# Mutating an antibody Fv against a Brucellaceae NUDIX hydrolase

Target, a NUDIX hydrolase from Brucellaceae: MAVFSKPVLKAMIYVTSPQGVLVFEEPASLHIGLQVPGGTIELGEDPLIAAGRELHEETGLTADKPLAFLGTIDFRLKEGDEEYTMRRYYYHAAFQGTYPESWEHHELHACDGSGPILFRLFWLPYESARQRLGHGMAELLHHIRL

Starting Fv, numbered sequentially along each chain: VH: QVQLVQSGAEVKKPGSSVKVSCKASGGTFGNSSVSWVRQAPGQGLEWMGWIRPVSGRANYAQKFQGRVIITADESSNTAYMELNSLKSEDTAVYYCAKLSFEDYSDGVYTEIDALDIWGQGTMVTVSS VL: DIVLTQTPLSLPVSLGDQASISCRSSQSLLHSDGKTYLHWYLQKPGQSPKLLIYKVSNRFSGVPDRFSGSGSGTDFTLKISRVEAEDLGVYFCSQLGDYSIITFGAGTKLELK

Here is the predicted structure of the unmutated complex.
């Protein structure tokens, strides 16, 4: 069994509004659970810049203020006999408007060369997001001031 | 450990409806989807549909479209399957089953993506 | 829908025999993410199905190492190196792919001769 020596760098964004915490699903993929916006930090890319880019790519939203850095978590994933580490940089984007209860967005910049991915975005109350986010994505949600 | 606990056996007349419940005990459904699968006596497994309780999105097998309604109540950690216009061929054991995206042990996540937890089954008998 | 064809439908064995069950898919189960969502379940008499093997070859927690899964594309095999009494029952293959639906094979009954 081999373990990767270098983590894959990811930017993750907790998006909040008066309606709650923004999550998304992939409607075409029943085996993928609820997530927060995020994605791979590209080679040489600043994590904050990556967070803003991924926020826009996955939600269509753009923050008016700099995103607030919350911390870094290493997420360890085993696939078969191999273990991978994702180093997740977590950010907070607070929005103050009223938004649709849900909307759809296509991610146009898939790094693996696949076509656009359809996302369905919607808001959850804080406690529901904390309990229901998968893939370890709720790890720093407790840092959000409500 | 999460367990799925289903409602009890039912005897129904043709033309009626049945609603089977599936409660997550010892935890929540979390980020899972819940499927309903039935098995007629001596027969194989037949997938009926699924729901992601947190979003309320449900999808149905074509055979059951129009006769089955799958719902979830997040506050009670319970999923439901309602089958309408019952016929004798609907006599079966009805299972709920949770699809887990991941398992966590000793600081490491493992992606499962399979129906890893099944309810005990609910016998529904349709007879005149 | 993707059709899964299991062979044989009935597999009589003696305890200690090796057993082999085939599952063939009507189309490739290779997902665009490079994974294959082909699973095996065992249903013992009077019980709910239980997950045995996930994603072709991964044993679920608590499953003995005498069980192994293999295959790719459209052809998959479950093997039991030495059948024990608790292995008797019906084995189902199942797939979960890009179409957001689940299908099952018809099942293979592993039973004593």
């Amino acid at each position: 069994m081999a373990v990767f020596s270098k983590p894959v760098l990811k930017a993750m964004i907790y998006v909040t509004s008066p309606q709650g915490v923004l999550v998304f699903e992939e409607p075409a993929s029943l085996h993928i659970g609820l997530q927060v916006p995020g994605g791979t930090i590209e080679l040489g890319e600043d994590p904050l810049i990556a967070a803003g880019r991924e926020l826009h790519e996955e939600t269509g939203l753009t923050a008016d203020k700099p995103l607030a850095f919350l911390g870094t978590i290493d997420f360890r994933l085993k696939e078969g006999d191999e273990e991978y580490t994702m180093r997740r940089y977590y950010y907070h984007a607070a929005f103050q408007g009223t938004y649709p209860e849900s909307w759809e967005h296509h991610e146009l910049h898939a790094c693996d060369g696949s076509g656009p991915i359809l996302f369905r975005l919607f808001w959850l109350p804080y406690e529901s997001a904390r309990q229901r986010l998968g893939h370890g994505m709720a790890e720093l949600l407790h840092h959000i001031r409500l | 450990q999460v367990q799925l606990v289903q409602s009890g056996a039912e005897v129904k007349k043709p033309g009626s409806s049945v609603k089977v419940s599936c409660k997550a005990s010892g935890g929540t459904f979390g980020n899972s989807s819940v499927s309903w699968v039935r098995q007629a006596p001596g027969q194989g497994l037949e997938w009926m549909g699924w729901i992601r309780p947190v979003s309320g999105r449900a999808n149905y097998a074509q055979k059951f479209q129009g006769r089955v309604i799958i719902t979830a109540d997040e506050s009670s950690n319970t999923a439901y399957m309602e089958l309408n216009s019952l016929k004798s061929e609907d006599t079966a054991v009805y299972y709920c089953a949770k699809l887990s995206f991941e398992d966590y042990s000793d600081g490491v996540y493992t992606e499962i993506d399979a129906l890893d937890i099944w309810g005990q089954g609910t016998m529904v008998t349709v007879s005149s | 829908d993707i059709v899964l064809t299991q062979t044989p439908l009935s597999l009589p064995v003696s305890l200690g025999d090796q057993a082999s069950i085939s599952c063939r898919s009507s189309q490739s189960l290779l997902h665009s993410d490079g994974k294959t969502y082909l699973h095996w379940y065992l249903q013992k008499p009077g019980q709910s199905p239980k997950l045995l093997i996930y994603k072709v070859s991964n044993r679920f927690s608590g499953v003995p190492d005498r069980f192994s899964g293999s295959g790719s594309g459209t052809d998959f095999t479950l093997k039991i190196s030495r059948v024990e009494a608790e292995d008797l029952g019906v084995y189902f293959c199942s797939q979960l792919g890009d179409y957001s639906i689940i299908t099952f094979g018809a099942g293979t009954k592993l039973e004593l001769k």

All structures and binding changes are computed rather than measured, reflecting how a structure prediction model judges each variant's interface.

## Heavy-chain phenylalanine 101 to glutamate

This mutation leaves the modelled interaction about the same, so the start remains the running best. In CDR-H3, Phe101 lies against target His31, Ile32, Gly33 and His135, whereas glutamate hydrogen-bonds to the Gly33 backbone. An aromatic ring appears dispensable here.

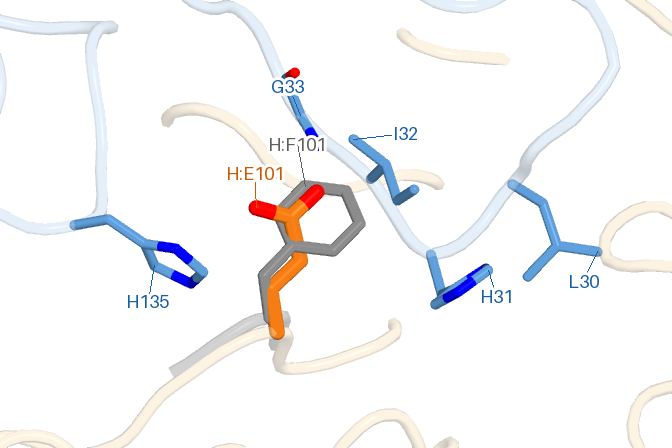
Heavy-chain phenylalanine 101 to glutamate near target His31, Gly33 and His135, with the old side chain gray, the new one orange and target residues blue. In every panel, a dashed line is a polar contact in that particular model; only those that persist from model to model count as bonds in the text.

## Heavy-chain glutamate 102 to proline and aspartate 113 to asparagine, light-chain lysine 35 to asparagine

The modelled interaction gets much weaker, and the mutant is dropped. In CDR-H3, Glu102 had hydrogen-bonded to target His135 and Asp113 had touched target His31, while CDR-L1 Lys35 formed a salt bridge with target Glu79. The mutant cannot be placed reliably, so its contacts are unknown. Proline's rigidity or the lost charges could be responsible.

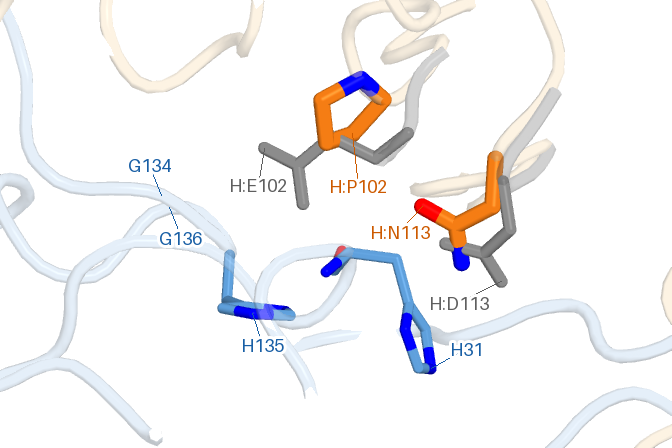
Heavy-chain glutamate 102 to proline and aspartate 113 to asparagine, with target His31 and His135.

## Heavy-chain phenylalanine 101 to glutamine and aspartate 113 to asparagine

With these mutations the modelled interaction gets stronger, and the mutant becomes the running best. Gln101 keeps the contacts with target Ile32 and Gly33, and Asn113 still rests on target His31, although light-chain Tyr37 loses its hydrogen bond there. Neutral amides may suit this loop's exposed backbone, but neither mutation can be credited alone.

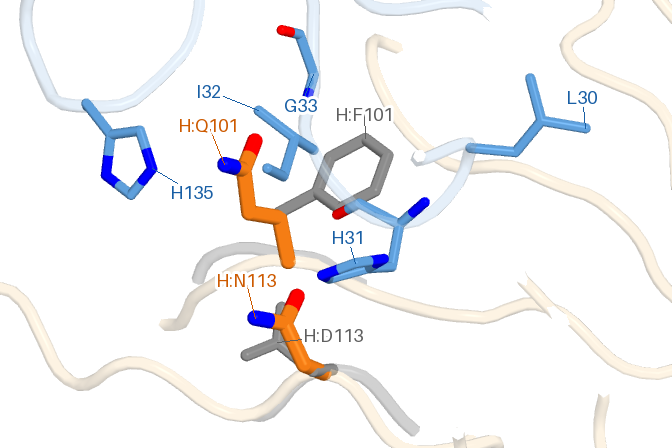
Heavy-chain phenylalanine 101 to glutamine and aspartate 113 to asparagine, with target His31, Ile32 and Gly33.

## Heavy-chain serine 32 to aspartate, glutamine 101 to glutamate and glycine 107 to asparagine

This combination weakens the modelled interaction and is not kept. Glu101 adds hydrogen bonds to target Gly33 and His135, but heavy-chain Arg52 loses its salt bridge to target Glu25. Positions 32 and 107 make little or no contact before or after. Glutamate 101 was tolerated earlier, so the cost may lie in the other mutations or the combined negative charge.

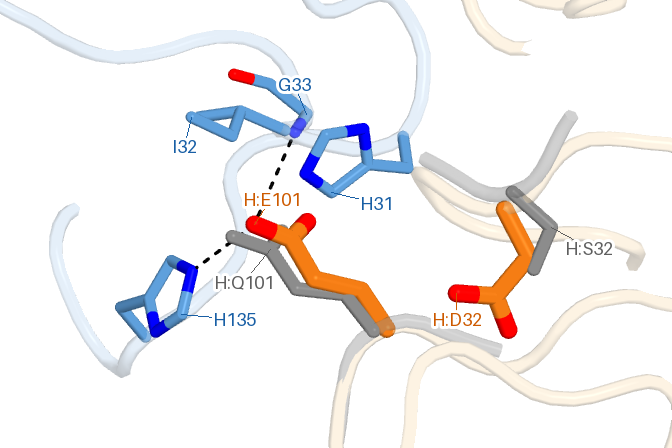
Heavy-chain glutamine 101 to glutamate and serine 32 to aspartate, with target Ile32, Gly33 and His135.

## Heavy-chain glycine 30 to arginine, light-chain serine 100 to threonine

A much weaker modelled interaction rules this pair out. In CDR-L3, Ser100 hydrogen-bonds to the backbone of target Leu30, whereas threonine only rests against target Ala28. CDR-H1 position 30 still just grazes the target, but now brings a positive charge near target Arg132. Repulsion or the lost hydrogen bond may contribute.

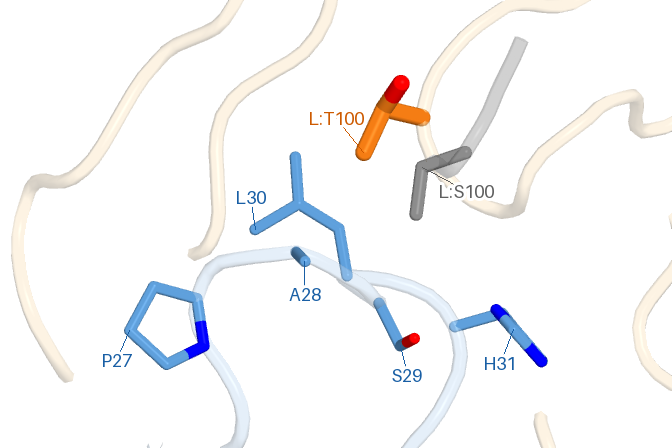
Light-chain serine 100 to threonine, with target Ala28 and Leu30.

## Heavy-chain glycine 30 to leucine, asparagine 31 to threonine and aspartate 106 to serine

The modelled interaction gets weaker, and the running best stands. Thr31 contacts target Arg132 as asparagine did, while positions 30 and 106 remain marginal, beside target Arg132 and Arg76 respectively. Heavy-chain Leu99 loses contact with target His31, but these small changes offer no clear explanation.

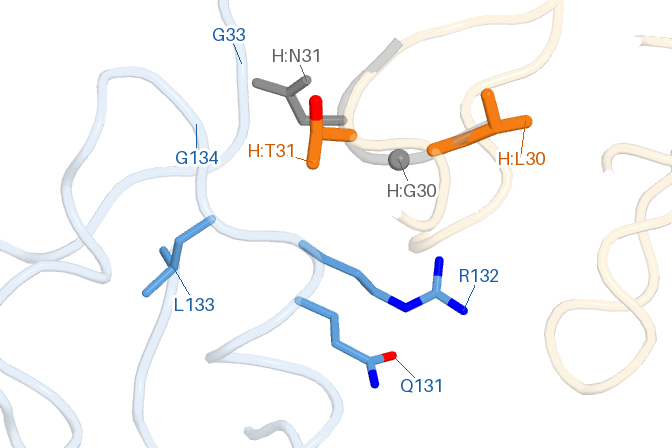
Heavy-chain asparagine 31 to threonine and glycine 30 to leucine, with target Gly33 and Arg132.

## Heavy-chain alanine 58 to phenylalanine

Phenylalanine weakens the modelled interaction and is discarded. In CDR-H2, Ala58 only brushes target Leu30, and the larger ring finds no lasting contact. Target His31 gains hydrogen bonds elsewhere but loses heavy-chain Leu99, suggesting an indirect effect of the added bulk.

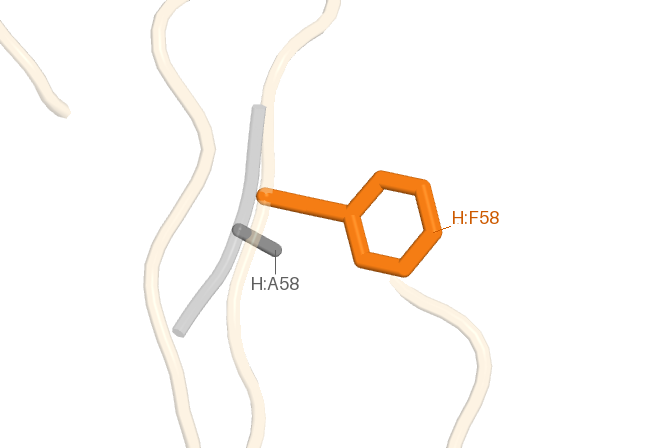
Heavy-chain alanine 58 to phenylalanine, with no target residue close enough to be drawn.

## Heavy-chain serine 55 to leucine

The modelled interaction is weaker with leucine, so serine stays. This CDR-H2 hydroxyl hydrogen-bonds to target Glu25. Leucine instead lies against target Leu34 and Phe122, and heavy-chain Arg52 loses its hydrogen bond to the target Ile32 backbone. The hydrophobic contact apparently cannot replace a small polar partner for the carboxylate.

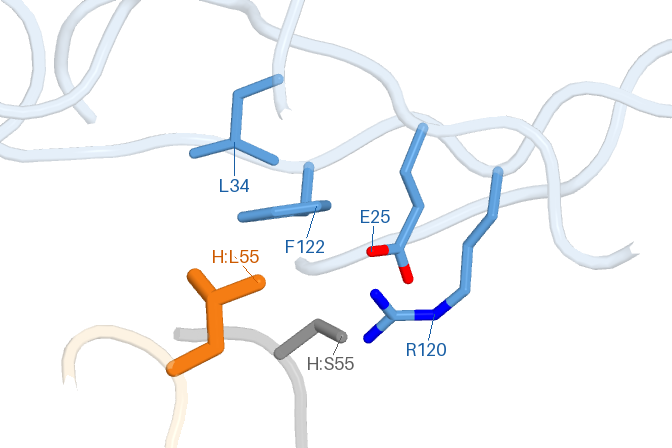
Heavy-chain serine 55 to leucine, with target Glu25, Leu34 and Phe122.

## Heavy-chain arginine 57 to threonine

Threonine strengthens the modelled interaction and joins the running best. CDR-H2 Arg57 forms a salt bridge with target Glu25 but also sits near the positive target Arg120. Threonine hydrogen-bonds to Glu25 and rests on target Pro27, so it probably satisfies the acid while relieving repulsion.

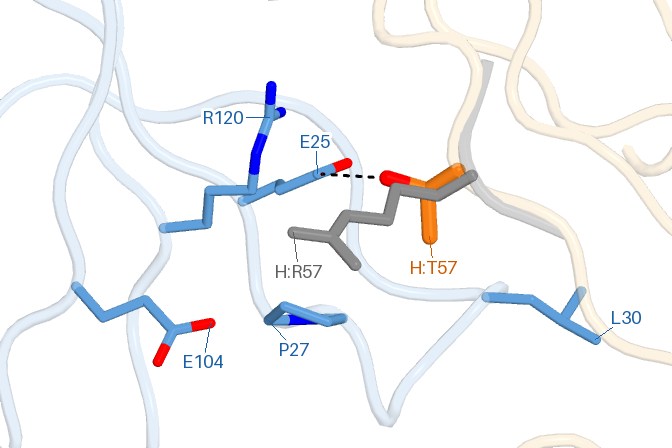
Heavy-chain arginine 57 to threonine, with target Glu25, Pro27 and Arg120.

## Heavy-chain arginine 52 to tyrosine

Here the modelled interaction gets weaker, and arginine is retained. From CDR-H2, Arg52 forms a salt bridge with target Glu25 and hydrogen-bonds to the backbone of target Ser29 and Ile32. Tyrosine engages only target Leu30, and heavy-chain Asn31 loses its hydrogen bond to target Leu34. The large ring may disturb neighbouring contacts.

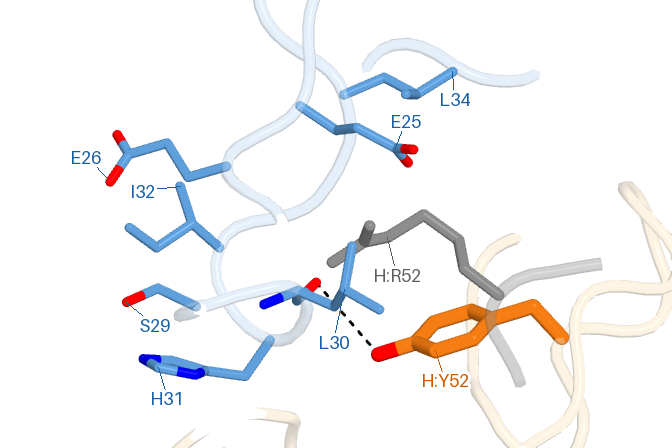
Heavy-chain arginine 52 to tyrosine, with target Glu25, Ser29, Leu30 and Ile32.

## Heavy-chain glutamine 101 to histidine

The modelled interaction holds roughly level, and glutamine stays. In the running best, Gln101 touches target His135. Histidine instead lies along target His31, Ile32 and Gly33 and hydrogen-bonds to the His31 backbone, again suggesting that this position accepts varied side chains.

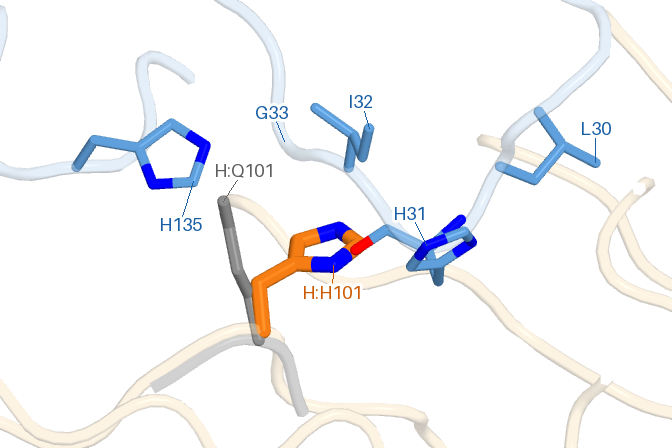
Heavy-chain glutamine 101 to histidine, with target His31, Ile32, Gly33 and His135.

## Heavy-chain serine 33 to glycine and valine 108 to phenylalanine, light-chain tyrosine 99 to histidine

Together these make little difference to the modelled interaction and are not carried forward. CDR-H3 Phe108 covers the same target residues as valine: Arg76, Leu77, Lys78 and Glu83. Gly33 gives up contact with target Leu30, and light-chain His99 loosens contact with target Ala28. The extra bulk at 108 finds no new partner, though opposing effects could cancel.

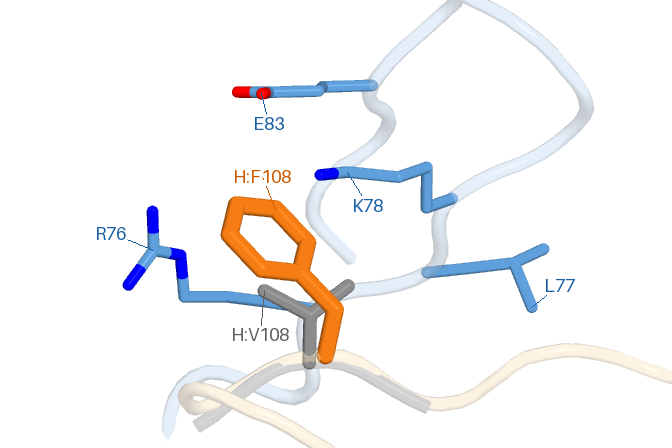
Heavy-chain valine 108 to phenylalanine, with target Arg76, Leu77, Lys78 and Glu83.

## Heavy-chain arginine 52 to histidine

Histidine leaves the modelled interaction essentially unchanged, and the running best keeps arginine. The salt bridge to target Glu25 and the backbone hydrogen bonds give way to contact with target Leu34, while heavy-chain Thr57 settles against Glu25 and target Leu30. The salt bridge thus seems replaceable, and tyrosine's cost may owe more to its size or shape.

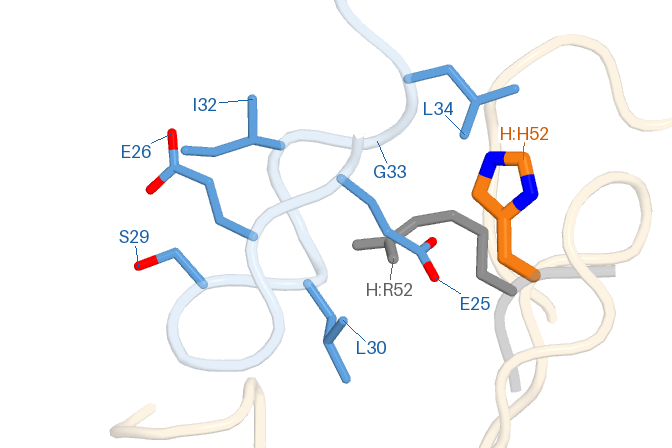
Heavy-chain arginine 52 to histidine, with target Glu25, Ile32 and Leu34.

## Heavy-chain serine 33 to asparagine and leucine 99 to proline

This mutant has a weaker modelled interaction and is set aside. Ser33 in CDR-H1 and Leu99 in CDR-H3 both contact target Leu30, and Leu99 also reaches target His31. Asparagine only skims these residues and proline loses them. Poorer packing or an altered CDR-H3 backbone could account for the decline.

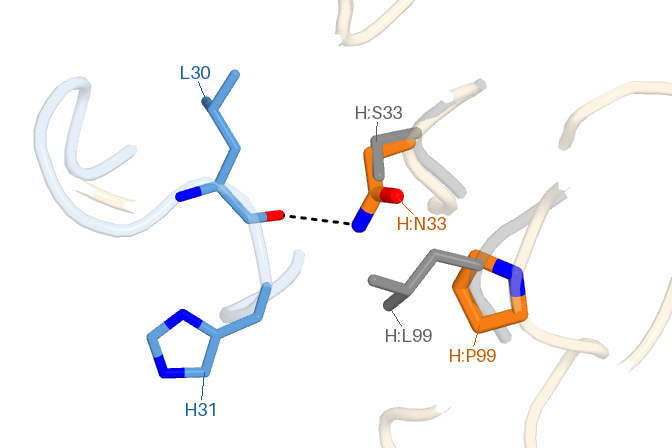
Heavy-chain serine 33 to asparagine and leucine 99 to proline, with target Leu30 and His31.

## Light-chain histidine 31 to asparagine and tyrosine 99 to lysine

No clear change in the modelled interaction follows, and neither mutation is kept. Light-chain His31 in CDR-L1 had grazed target His31, and Tyr99 in CDR-L3 had rested on target Ala28. Neither replacement makes a lasting contact, suggesting that both positions are peripheral.

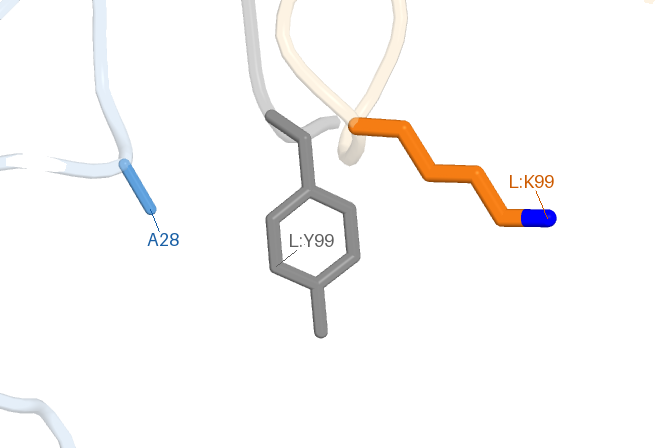
Light-chain tyrosine 99 to lysine, with target Ala28.

## Heavy-chain asparagine 31 to glutamine and serine 33 to valine, light-chain histidine 31 to threonine

The modelled interaction gets stronger, making this mutant the running best. Gln31 keeps the contacts with target Gly33 and Arg132 and the hydrogen bond to the target Leu34 backbone, and now also lies against Leu34. Val33 offers target Leu30 a hydrophobic partner in place of a hydroxyl, while light-chain Thr31 makes no lasting contact. Better packing around the two leucines is plausible, but the mutations are not separated.

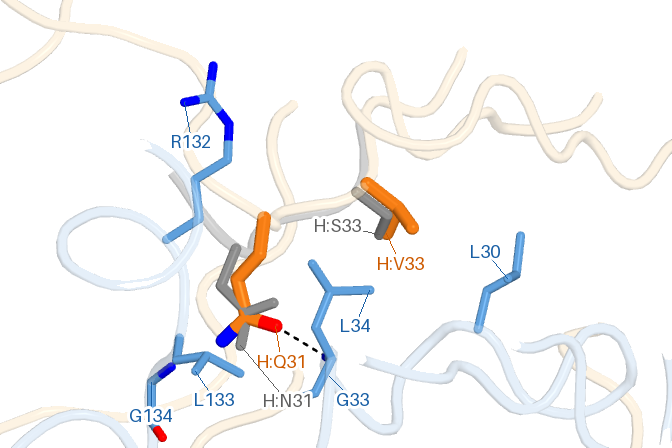
Heavy-chain asparagine 31 to glutamine and serine 33 to valine, with target Leu30, Leu34 and Arg132.

## The final design

The overall best carries heavy-chain Gln31, Val33, Thr57, Gln101 and Asn113 with light-chain Thr31. Its modelled interaction is much stronger than that of the start, and its interface is predicted with confidence.

Final sequence: VH: QVQLVQSGAEVKKPGSSVKVSCKASGGTFGQSVVSWVRQAPGQGLEWMGWIRPVSGTANYAQKFQGRVIITADESSNTAYMELNSLKSEDTAVYYCAKLSQEDYSDGVYTEINALDIWGQGTMVTVSS VL: DIVLTQTPLSLPVSLGDQASISCRSSQSLLTSDGKTYLHWYLQKPGQSPKLLIYKVSNRFSGVPDRFSGSGSGTDFTLKISRVEAEDLGVYFCSQLGDYSIITFGAGTKLELK

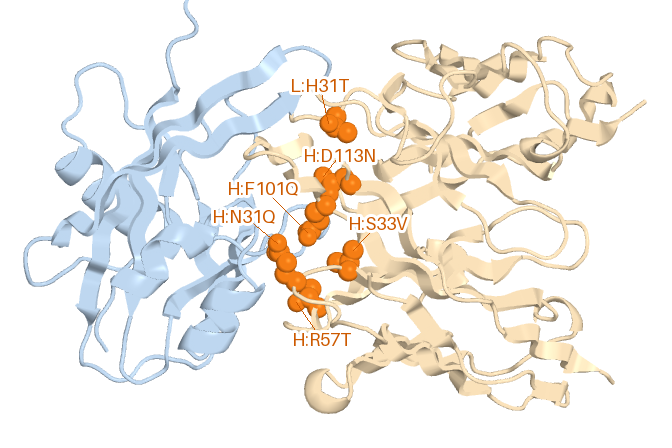
The final complex, with the target pale blue, the binder pale orange and side chains that differ from the start as orange spheres.

## What the predictions favor against this target

The target loop from Pro27 to Leu34 is central. The predictions favor hydrophobic side chains around its Leu30 and His31 (heavy-chain Val33, Trp50 and Leu99, and light-chain Leu96) and neutral polar groups along it (heavy-chain Gln31, Gln101 and Asn113, and light-chain Ser100). Heavy-chain position 101 is fairly permissive.

At target Glu25, they favor small hydroxyl side chains at heavy-chain 55 and 57, the two preferences shown by single mutations, with arginine or histidine at 52. Elsewhere, heavy-chain Glu102 hydrogen-bonds to target His135, and heavy-chain Val108 and Tyr109 follow the target strand at Arg76 to Lys78, with Tyr109 pairing backbone to backbone. Light-chain Lys35 and Lys55 meet target Glu79, and heavy-chain Glu74 meets target Arg132. None of these outer contacts is tested alone.

The predictions disfavor heavy-chain tyrosine 52, leucine 55, phenylalanine 58 and a positive charge at 57, near target Arg120. Proline at heavy-chain 99 or 102 and larger residues at heavy-chain 30 also warrant caution, although they appear only alongside other mutations.